The target is MJ1379, a putative protein adenylyltransferase, and the binder is a nanobody of 126 residues.

Target sequence: MKTLSEIKEILRKHKKILKDKYKVKSIALFGSYARGEQTEESDIDIMVEFDENNYPSFSEYLELIEYLEKILGLKVDLITKKSIHNPYVKKSIEEDLIYV

Starting nanobody: QVQLVESGGGLVQPGGSLRLSCAASGFPAEVASGNSMGWFRQAPGQGLEAVAAILGGGGETYYADSVKGRFTISRDNSKNTLYLQMNSLRAEDTAVYYCAATNGFRSITASRADYWGQGTLVTVSS

The predicted pose of the binder on its target:
């Protein structure tokens, strides 16, 4: 089971690829890993933001999920900042956010 | 509990149009507010291909490059129904089309969908 510090280091090391190949403007952790409440079976919750002038295709978006799962060795629950419309859900996620 | 039922497939000539529907039942109203839904297809002898998705209930949409400009994904929250309008159909669009959905706001992939329909066959042939 990876720690939050290990996950942050992996993401930091790959941040240039995430930006250049997958168009990721910002990347943050939330949920159980951000709160230190993860188990061995926990998926990791990741929020990404894309550049509004350089949005990925569907295939690039799906490849991003697979790439993150590969480098982290974990199942990834990916969301986009843009996709969250419920204000209570948005506020809850924002309270946990840890940007990398 | 949750069921997804596709309809609207059939035989159509190249250049024609079809509208697929996916009737969802057993979902609470949050289908519209938080979950992701999408269309996937499988041509004979091929793996699943992601066609289009509506993410997070908020209207953020994605399309495969092969269908962009020809297909439109939409959902009607009052009917709990996902649609795929398919215009300018080509032979390579021939496949079984599957509706899929997630629990909650996470992104949808072929390996990460919580619910699947049984599929509807689309055949594009002269």
């Amino acid at each position: 089971m990876k720690t939050l510090s290990e996950i942050k280091e992996i993401l930091r090391k790959h941040k240039k690829i995430l930006k250049d190949k997958y168009k990721v403007k910002s990347i943050a952790l939330f949920g159980s890993y951000a709160r230190g409440e993860q188990t061995e079976e926990s998926d990791i919750d990741i929020m990404v933001e894309f550049d509004e002038n350089n949005y990925p295709s569907f295939s690039e978006y799906l490849e991003l999920i697979e790439y993150l799962e590969k480098i982290l060795g974990l199942k990834v629950d990916l969301i986009t900042k843009k996709s969250i419309h419920n204000p209570y859900v948005k506020k809850s996620i924002e309270e946990d956010l840890i940007y990398v | 509990q949750v069921q997804l039922v596709e309809s609207g497939g059939g035989l159509v000539q190249p250049g024609g149009s079809l509208r697929l529907s996916c009737a969802a039942s057993g979902f609470p109203a949050e289908v519209a507010s938080g979950n992701s839904m999408g269309w996937f297809r499988q041509a004979p002898g091929q793996g699943l291909e992601a066609v289009a998705a509506i993410l997070g209930g908020g209207g953020e949409t994605y399309y495969a490059d092969s269908v962009k400009g020809r297909f439109t994904i939409s959902r009607d929250n009052s009917k709990n129904t996902l649609y795929l309008q398919m215009n300018s159909l080509r032979a390579e669009d021939t496949a079984v089309y599957y509706c899929a959905a997630t629990n909650g706001f996470r992104s949808i992939t072929a390996s990460r969908a919580d619910y699947w329909g049984q599929g509807t066959l689309v055949t594009v042939s002269s």

Residues are numbered sequentially along each chain, not by an antibody scheme. The site on the target spans a helical face bearing F58, Y61 and L62, a strand from V76 to T80, and nearby residues such as D43, Y55, K82, S83 and H85. The nanobody meets it mainly through its CDR2 and CDR3 loops. All structures and outcomes here are computed rather than measured, so real binding may differ.

Binder Y62, in CDR2, rests against target Y55, F58 and Y61. How does the Y62L mutant stack up against the starting design on predicted binding?

Prediction: Far ahead, and it becomes the working design. Leucine keeps target F58 and Y61 but leaves Y55. Binder F40 now reaches F58, and binder G57 and G58 form backbone hydrogen bonds with target S83, while binder S107 loses hydrogen bonds to target Y61 and L78. A smaller hydrophobic side chain probably lets the nanobody settle better against the aromatic patch.

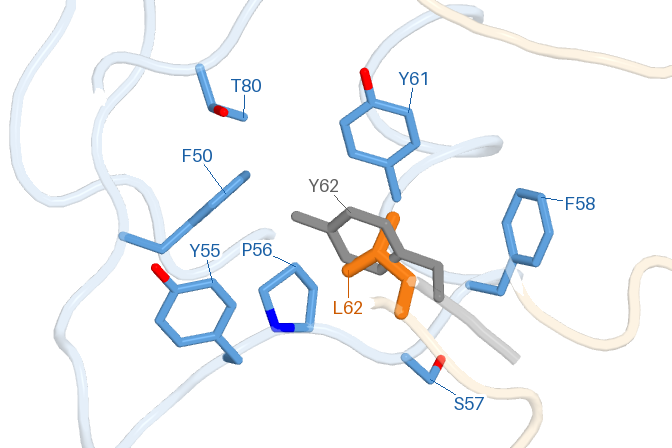
Y62L beside target Y55, F58 and Y61, with the old side chain gray, the new one orange and target residues blue. Only one of the repeated predictions is pictured each time, with dashes for its possible hydrogen bonds; the text counts only contacts that most of the models share.

Binder A53, in CDR2, touches target F58. If A53Y were adopted, would it be worth keeping?

Prediction: No, modelled binding declines. Tyrosine contacts target Y61 as well as F58, but the backbone bonds from binder G57 and G58 to target S83 disappear. The ring may be too large for this space, displacing the loop.

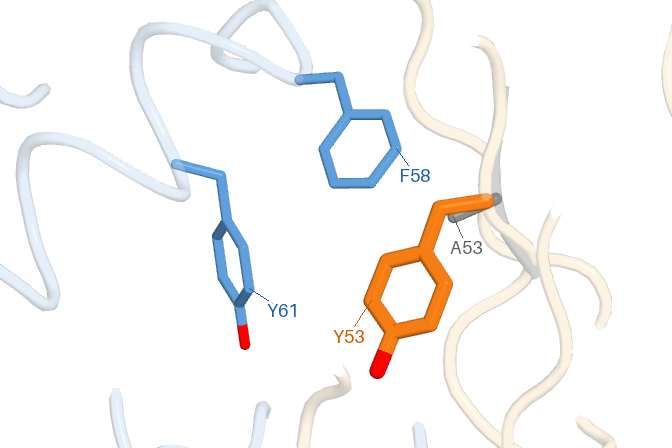
A53Y with target F58 and Y61.

Binder G56, in CDR2, only grazes target S83. True or false: with G56Y, the nanobody is expected to bind less well than the working design.

Prediction: False; it is expected to bind about as well, and glycine stays. Tyrosine lies against target I79 and S83 and hydrogen bonds to Y61 and the L78 backbone. Backbone pairing with target S83 and L78 is lost elsewhere, so gains and losses plausibly cancel.

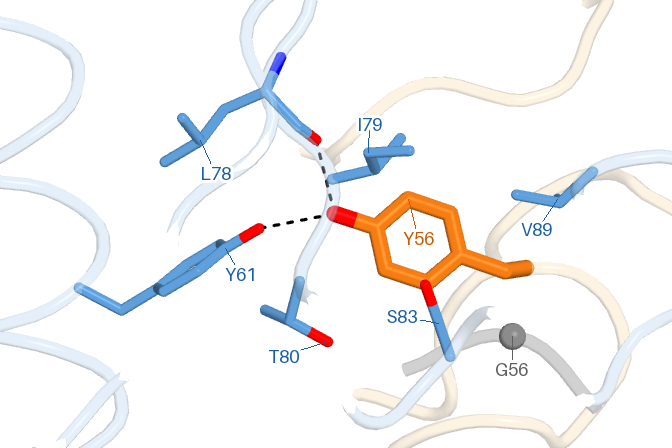
G56Y among target Y61, L78, I79 and S83.

Binder L55, in CDR2, leans on target Y61. If the binder carried L55F, would its predicted binding get stronger?

Prediction: No, it would weaken. Phenylalanine still meets Y61 but finds no new partner, and binder G57 and G58 lose their backbone bonds to target S83. The broad, rigid ring seems to fit less well than leucine.

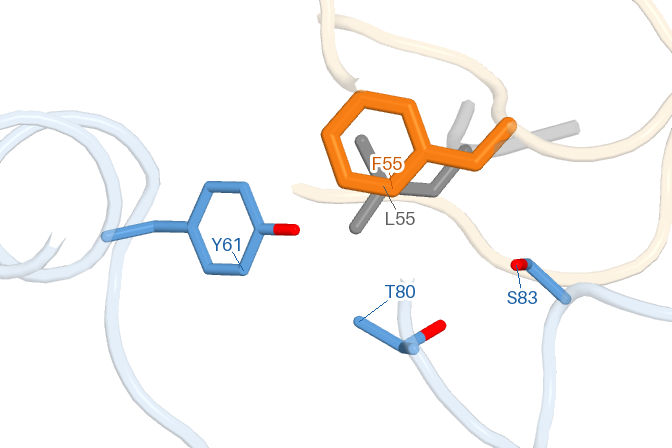
L55F near target Y61, T80 and S83.

Binder G34, in CDR1, makes no lasting contact with the target. Is G34A bad news for binding?

Prediction: No, the computed effect is neutral, and the mutation is set aside. Alanine also lacks a steady partner, which may be why it is tolerated. Binder S107 regains its hydrogen bonds to target Y61 and L78, with no evident benefit.

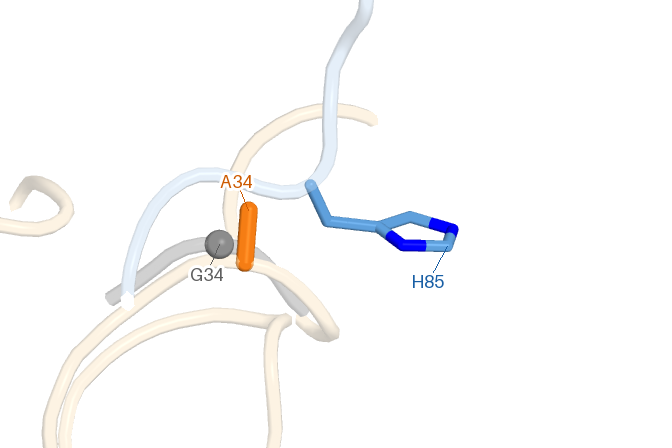
G34A with target H85.

Binder A53 offers just a methyl group to target F58. Is it correct to say that the A53F mutant outperforms the working design?

Prediction: Incorrect; it underperforms in modelled binding. Phenylalanine contacts target F58 and L62, but F58 loses its contact with binder F40 and its backbone bond with binder Y63. Despite some gains elsewhere, a ring here again appears to disturb the surrounding fit.

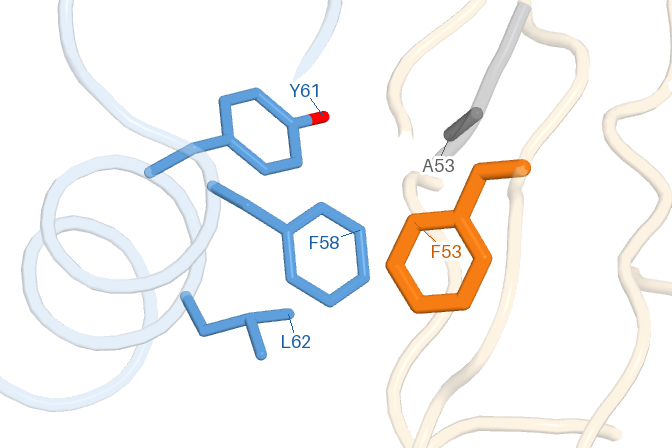
A53F beside target F58, Y61 and L62.

Binder G57, in CDR2, shares a backbone hydrogen bond with target S83. How does G57E compare with the working design on predicted binding?

Prediction: Roughly level, so it is not carried forward. Glutamate preserves that bond, rests on target H85 and hydrogen bonds to the backbone of H85 and N86. The cost of drawing a charged group out of water may offset these additions.

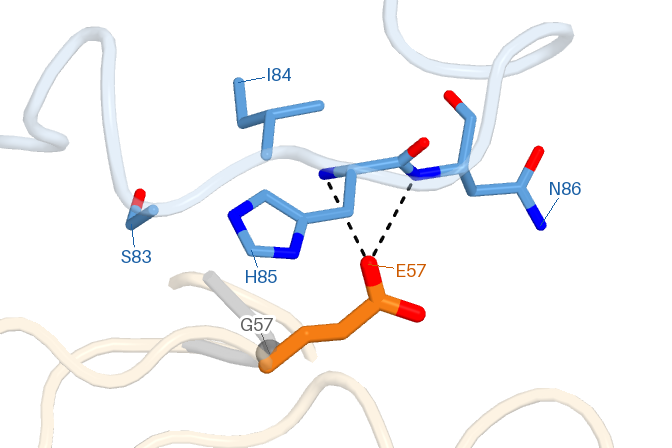
G57E alongside target S83, I84, H85 and N86.

Binder I108, in CDR3, makes only glancing contact with target F58, Y61 and L62. Would I108P be worth keeping for binding purposes?

Prediction: Yes, modelled binding improves greatly, and I108P joins Y62L in the working design. Proline itself merely brushes target F58 and L62. Binder F105 trades target I93 for I84, and backbone bonds from binder G58 and S107 are lost. These contacts do not explain the gain; proline may hold CDR3 in a favorable shape by restricting its backbone.

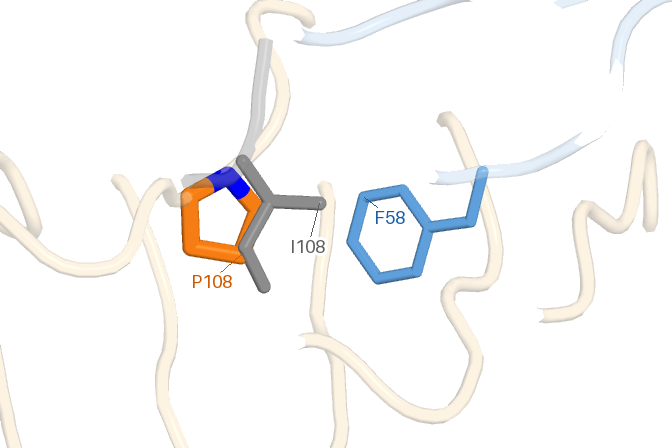
I108P near target F58.

Binder L55 still lies against target Y61. True or false: with L55I, predicted binding falls below that of the working design.

Prediction: True, it is expected to bind less well. Isoleucine keeps Y61 and adds target S83, but binder F105 leaves target I84 and binder R112 loses its salt bridge to target D43. Since both an isomer and a larger ring fall behind, leucine's particular shape probably matters.

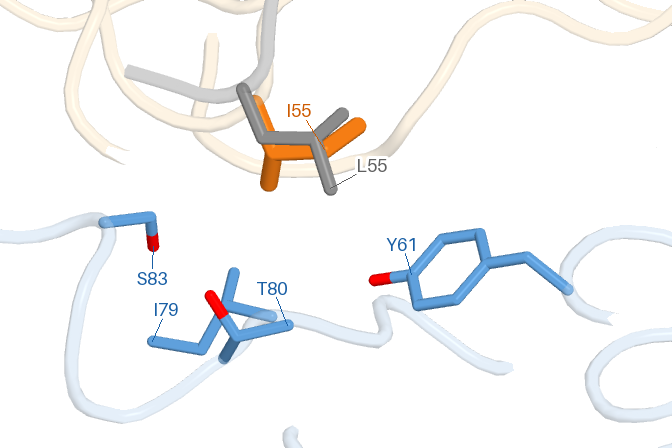
L55I among target Y61, I79, T80 and S83.

Binder A53 sits against target F58, as does binder F40 from the framework. If the binder carried A53M, would its modelled binding get stronger?

Prediction: No, it would weaken sharply. Methionine touches F58, but binder F40 no longer does, and binder E60 and F105 lose contact with target K82 and I84, respectively. A flexible chain falls behind just as the rings do, suggesting that size is the problem.

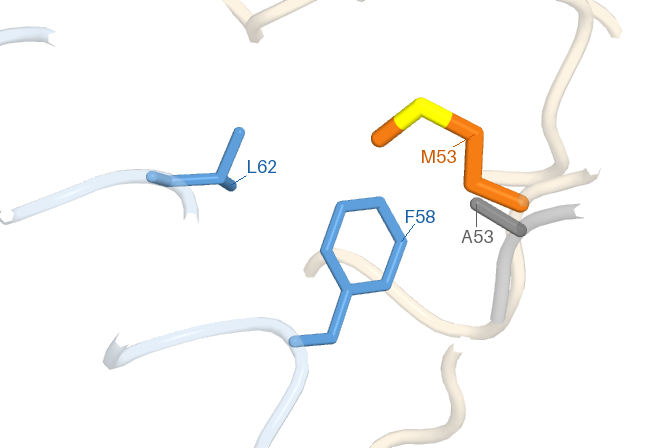
A53M with target F58 and L62.

Binder G58, in CDR2, now just skims target S83 and H85. Does G58S spell trouble for binding?

Prediction: No, expected binding hardly moves, and the working design is unchanged. Serine hydrogen bonds to the backbone of target K82 and rests against S83. The new bond may simply replace one with water.

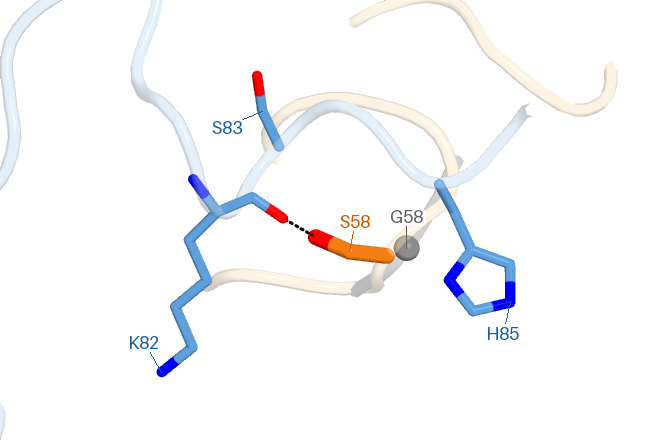
G58S near target K82, S83 and H85.

Binder R112, in CDR3, forms salt bridges with target D43, E69 and D77 and a hydrogen bond to the V76 backbone. Is it correct that R112I beats the working design in predicted binding?

Prediction: Incorrect; it falls far behind. Isoleucine loses all these interactions and only grazes target K75. This acidic cluster very likely needs a long, positively charged partner, a role a short hydrocarbon cannot fill.

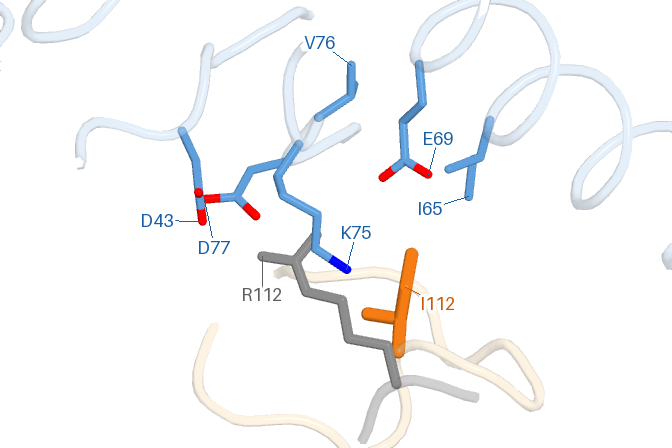
R112I among target D43, E69, K75, V76 and D77.

Binder F105, in CDR3, contacts target I79, S83, I84 and V89. How does the F105L mutant stack up against the working design?

Prediction: Ahead in computed binding, so F105L is carried forward with Y62L and I108P. Leucine retains only target I79 and I84, and other contacts are unchanged. The contacts alone do not account for the improvement, though a smaller aliphatic group may sit more comfortably against these isoleucines.

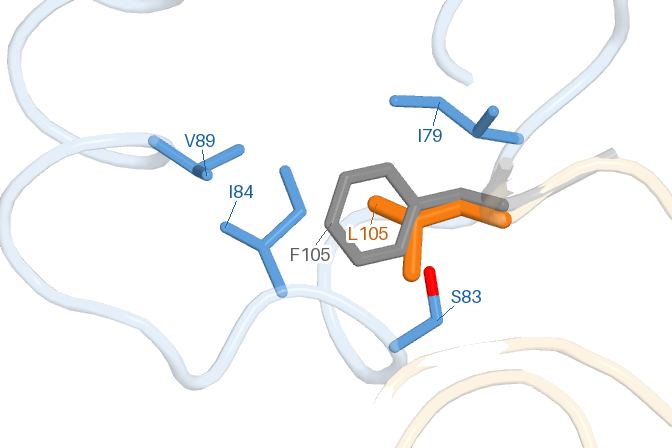
F105L beside target I79, S83, I84 and V89.

Binder P108 lightly brushes target F58 and L62. If P108V were adopted, would it deserve to stay?

Prediction: No, expected binding declines. Valine touches the same residues just as lightly. Backbone bonds from binder G57 and G58 to target S83 return, while binder E60 loses its bond to S83 and binder L62 parts from target Y55. Proline's lead over both valine and isoleucine supports an effect on loop shape.

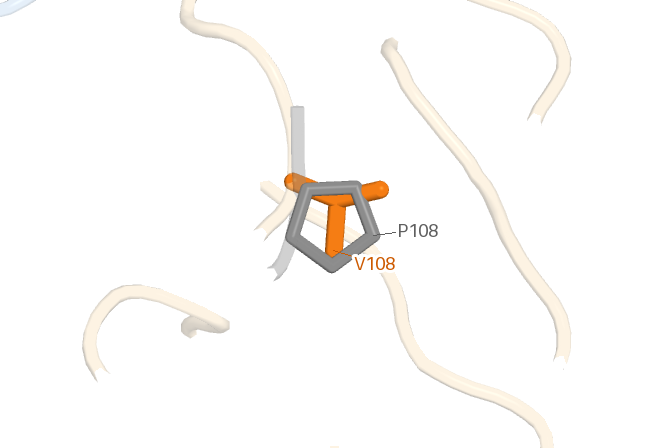
P108V, with no target residue close enough to be drawn.

Binder S107, in CDR3, nestles against target Y61. True or false: with S107L, the nanobody no longer matches the working design in predicted binding.

Prediction: True, and by a wide margin. Leucine reaches target F58 as well as Y61, while binder E60 loses contact with target K82. Although a hydrophobic group suits aromatic neighbors in principle, the extra bulk probably crowds this part of the interface.

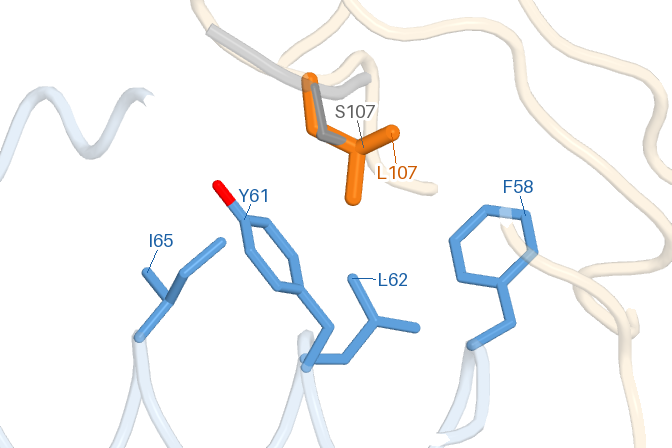
S107L with target F58, Y61, L62 and I65.

Binder T109, in CDR3, touches target L62. Would T109S make binding stronger?

Prediction: No, modelled binding stays about the same, and threonine is retained. Serine keeps the contact with target L62, so threonine's extra methyl group seems to contribute little.

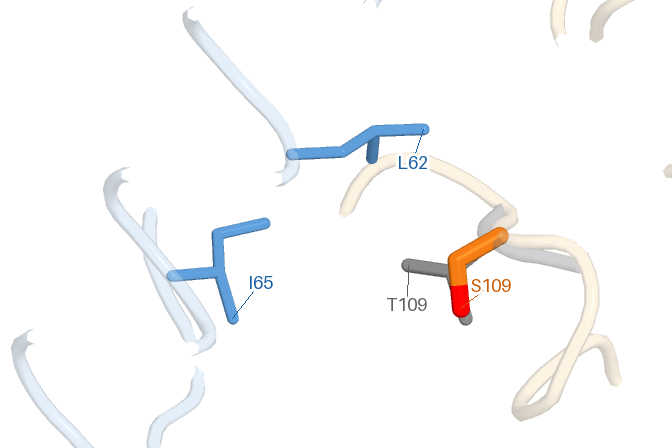
T109S near target L62 and I65.

Binder L62 lies against target Y55, F58 and Y61 in the working design. Is L62M bad news for binding?

Prediction: No, the expected effect is neutral, and leucine stays. Methionine meets the same aromatic residues. The patch appears to accept either medium-sized hydrophobic side chain.

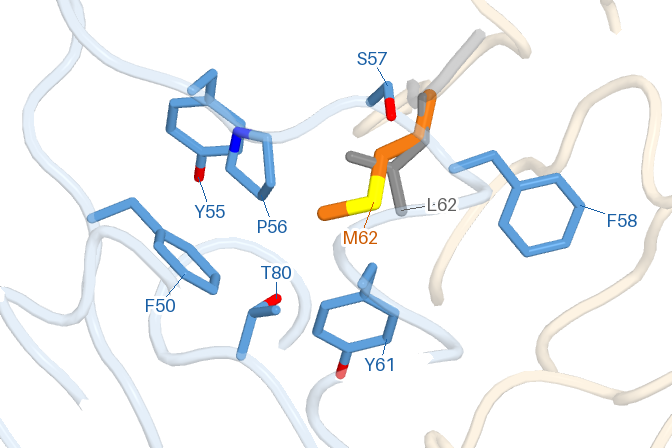
L62M among target Y55, F58 and Y61.

Binder G58 now has only a faint contact with target H85. Is it fair to say that G58Y outperforms the working design?

Prediction: No; computed binding is on par, and glycine remains. Tyrosine rests on H85 without altering other contacts. With serine and tyrosine both tolerated, this position probably has room to spare and little influence.

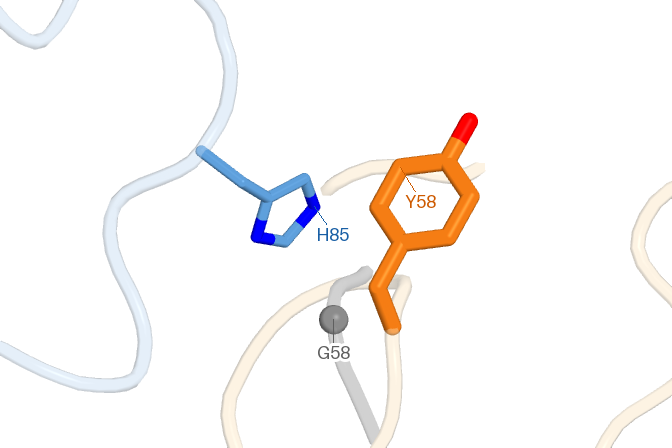
G58Y beside target H85.

Binder E60, in CDR2, hydrogen bonds to target Y55, T80 and the S83 backbone, and lies against K82. Where does E60R stand relative to the working design on predicted binding?

Prediction: Far behind it. Arginine keeps a hydrogen bond to target Y55 and gains a salt bridge with target E52, but loses the bonds to T80 and S83 and brings positive charge close to K82. Repulsion and the broken polar network likely outweigh the new pairing.

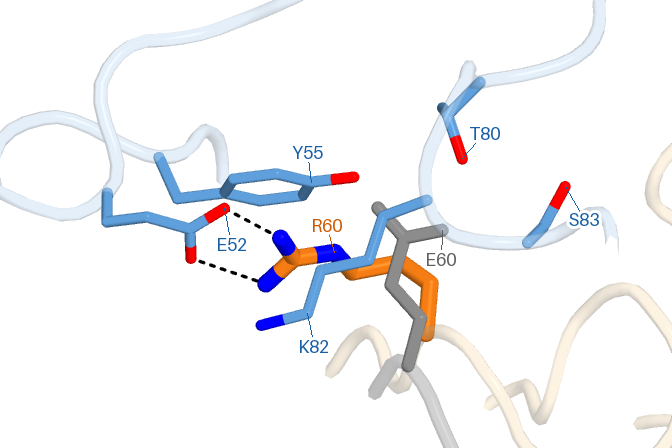
E60R among target E52, Y55, T80, K82 and S83.

The best design of the series carries Y62L, F105L and I108P. It is predicted to bind far better than the starting nanobody, and its interface is modelled with confidence.

Final sequence: QVQLVESGGGLVQPGGSLRLSCAASGFPAEVASGNSMGWFRQAPGQGLEAVAAILGGGGETLYADSVKGRFTISRDNSKNTLYLQMNSLRAEDTAVYYCAATNGLRSPTASRADYWGQGTLVTVSS

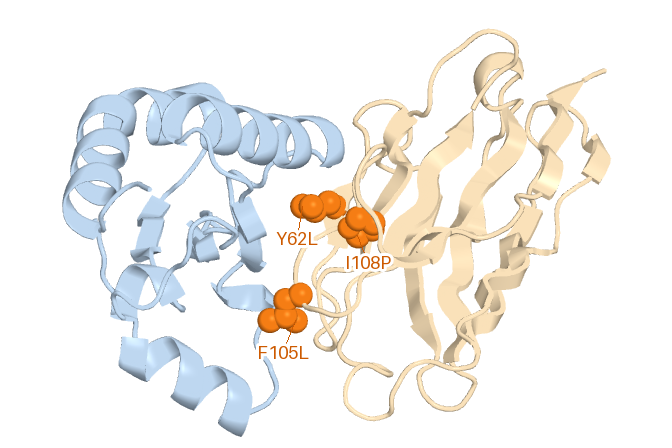
The whole final complex, with the target pale blue, the binder pale orange and side chains that differ from the start shown as orange spheres.

Against this target, the predictions favor small and medium side chains around the aromatic patch of Y55, F58 and Y61. On the binder, that means leucine or methionine at 62, leucine at 55, alanine at 53 and serine at 107, with framework F40 and A50 also meeting target F58. In CDR3, they favor leucine at 105 against target I79 and I84, and proline at 108, probably for loop shape.

They also favor matched charges. Binder E60 suits the polar group of target Y55, T80, K82 and S83, and binder R112 suits the acidic D43, E69 and D77. Binder R106 also pairs with target D77, though no mutant tests its value.

The changes to avoid, by these predictions, are added bulk at binder 53 or 107, a reshaped side chain at 55, charge reversal at 60 and loss of the arginine at 112. Binder positions 34, 56, 57, 58 and 109 tolerate the mutations tried without gaining from them. Extra contacts alone are a poor guide here, and a side chain's size, shape and charge appear to matter more.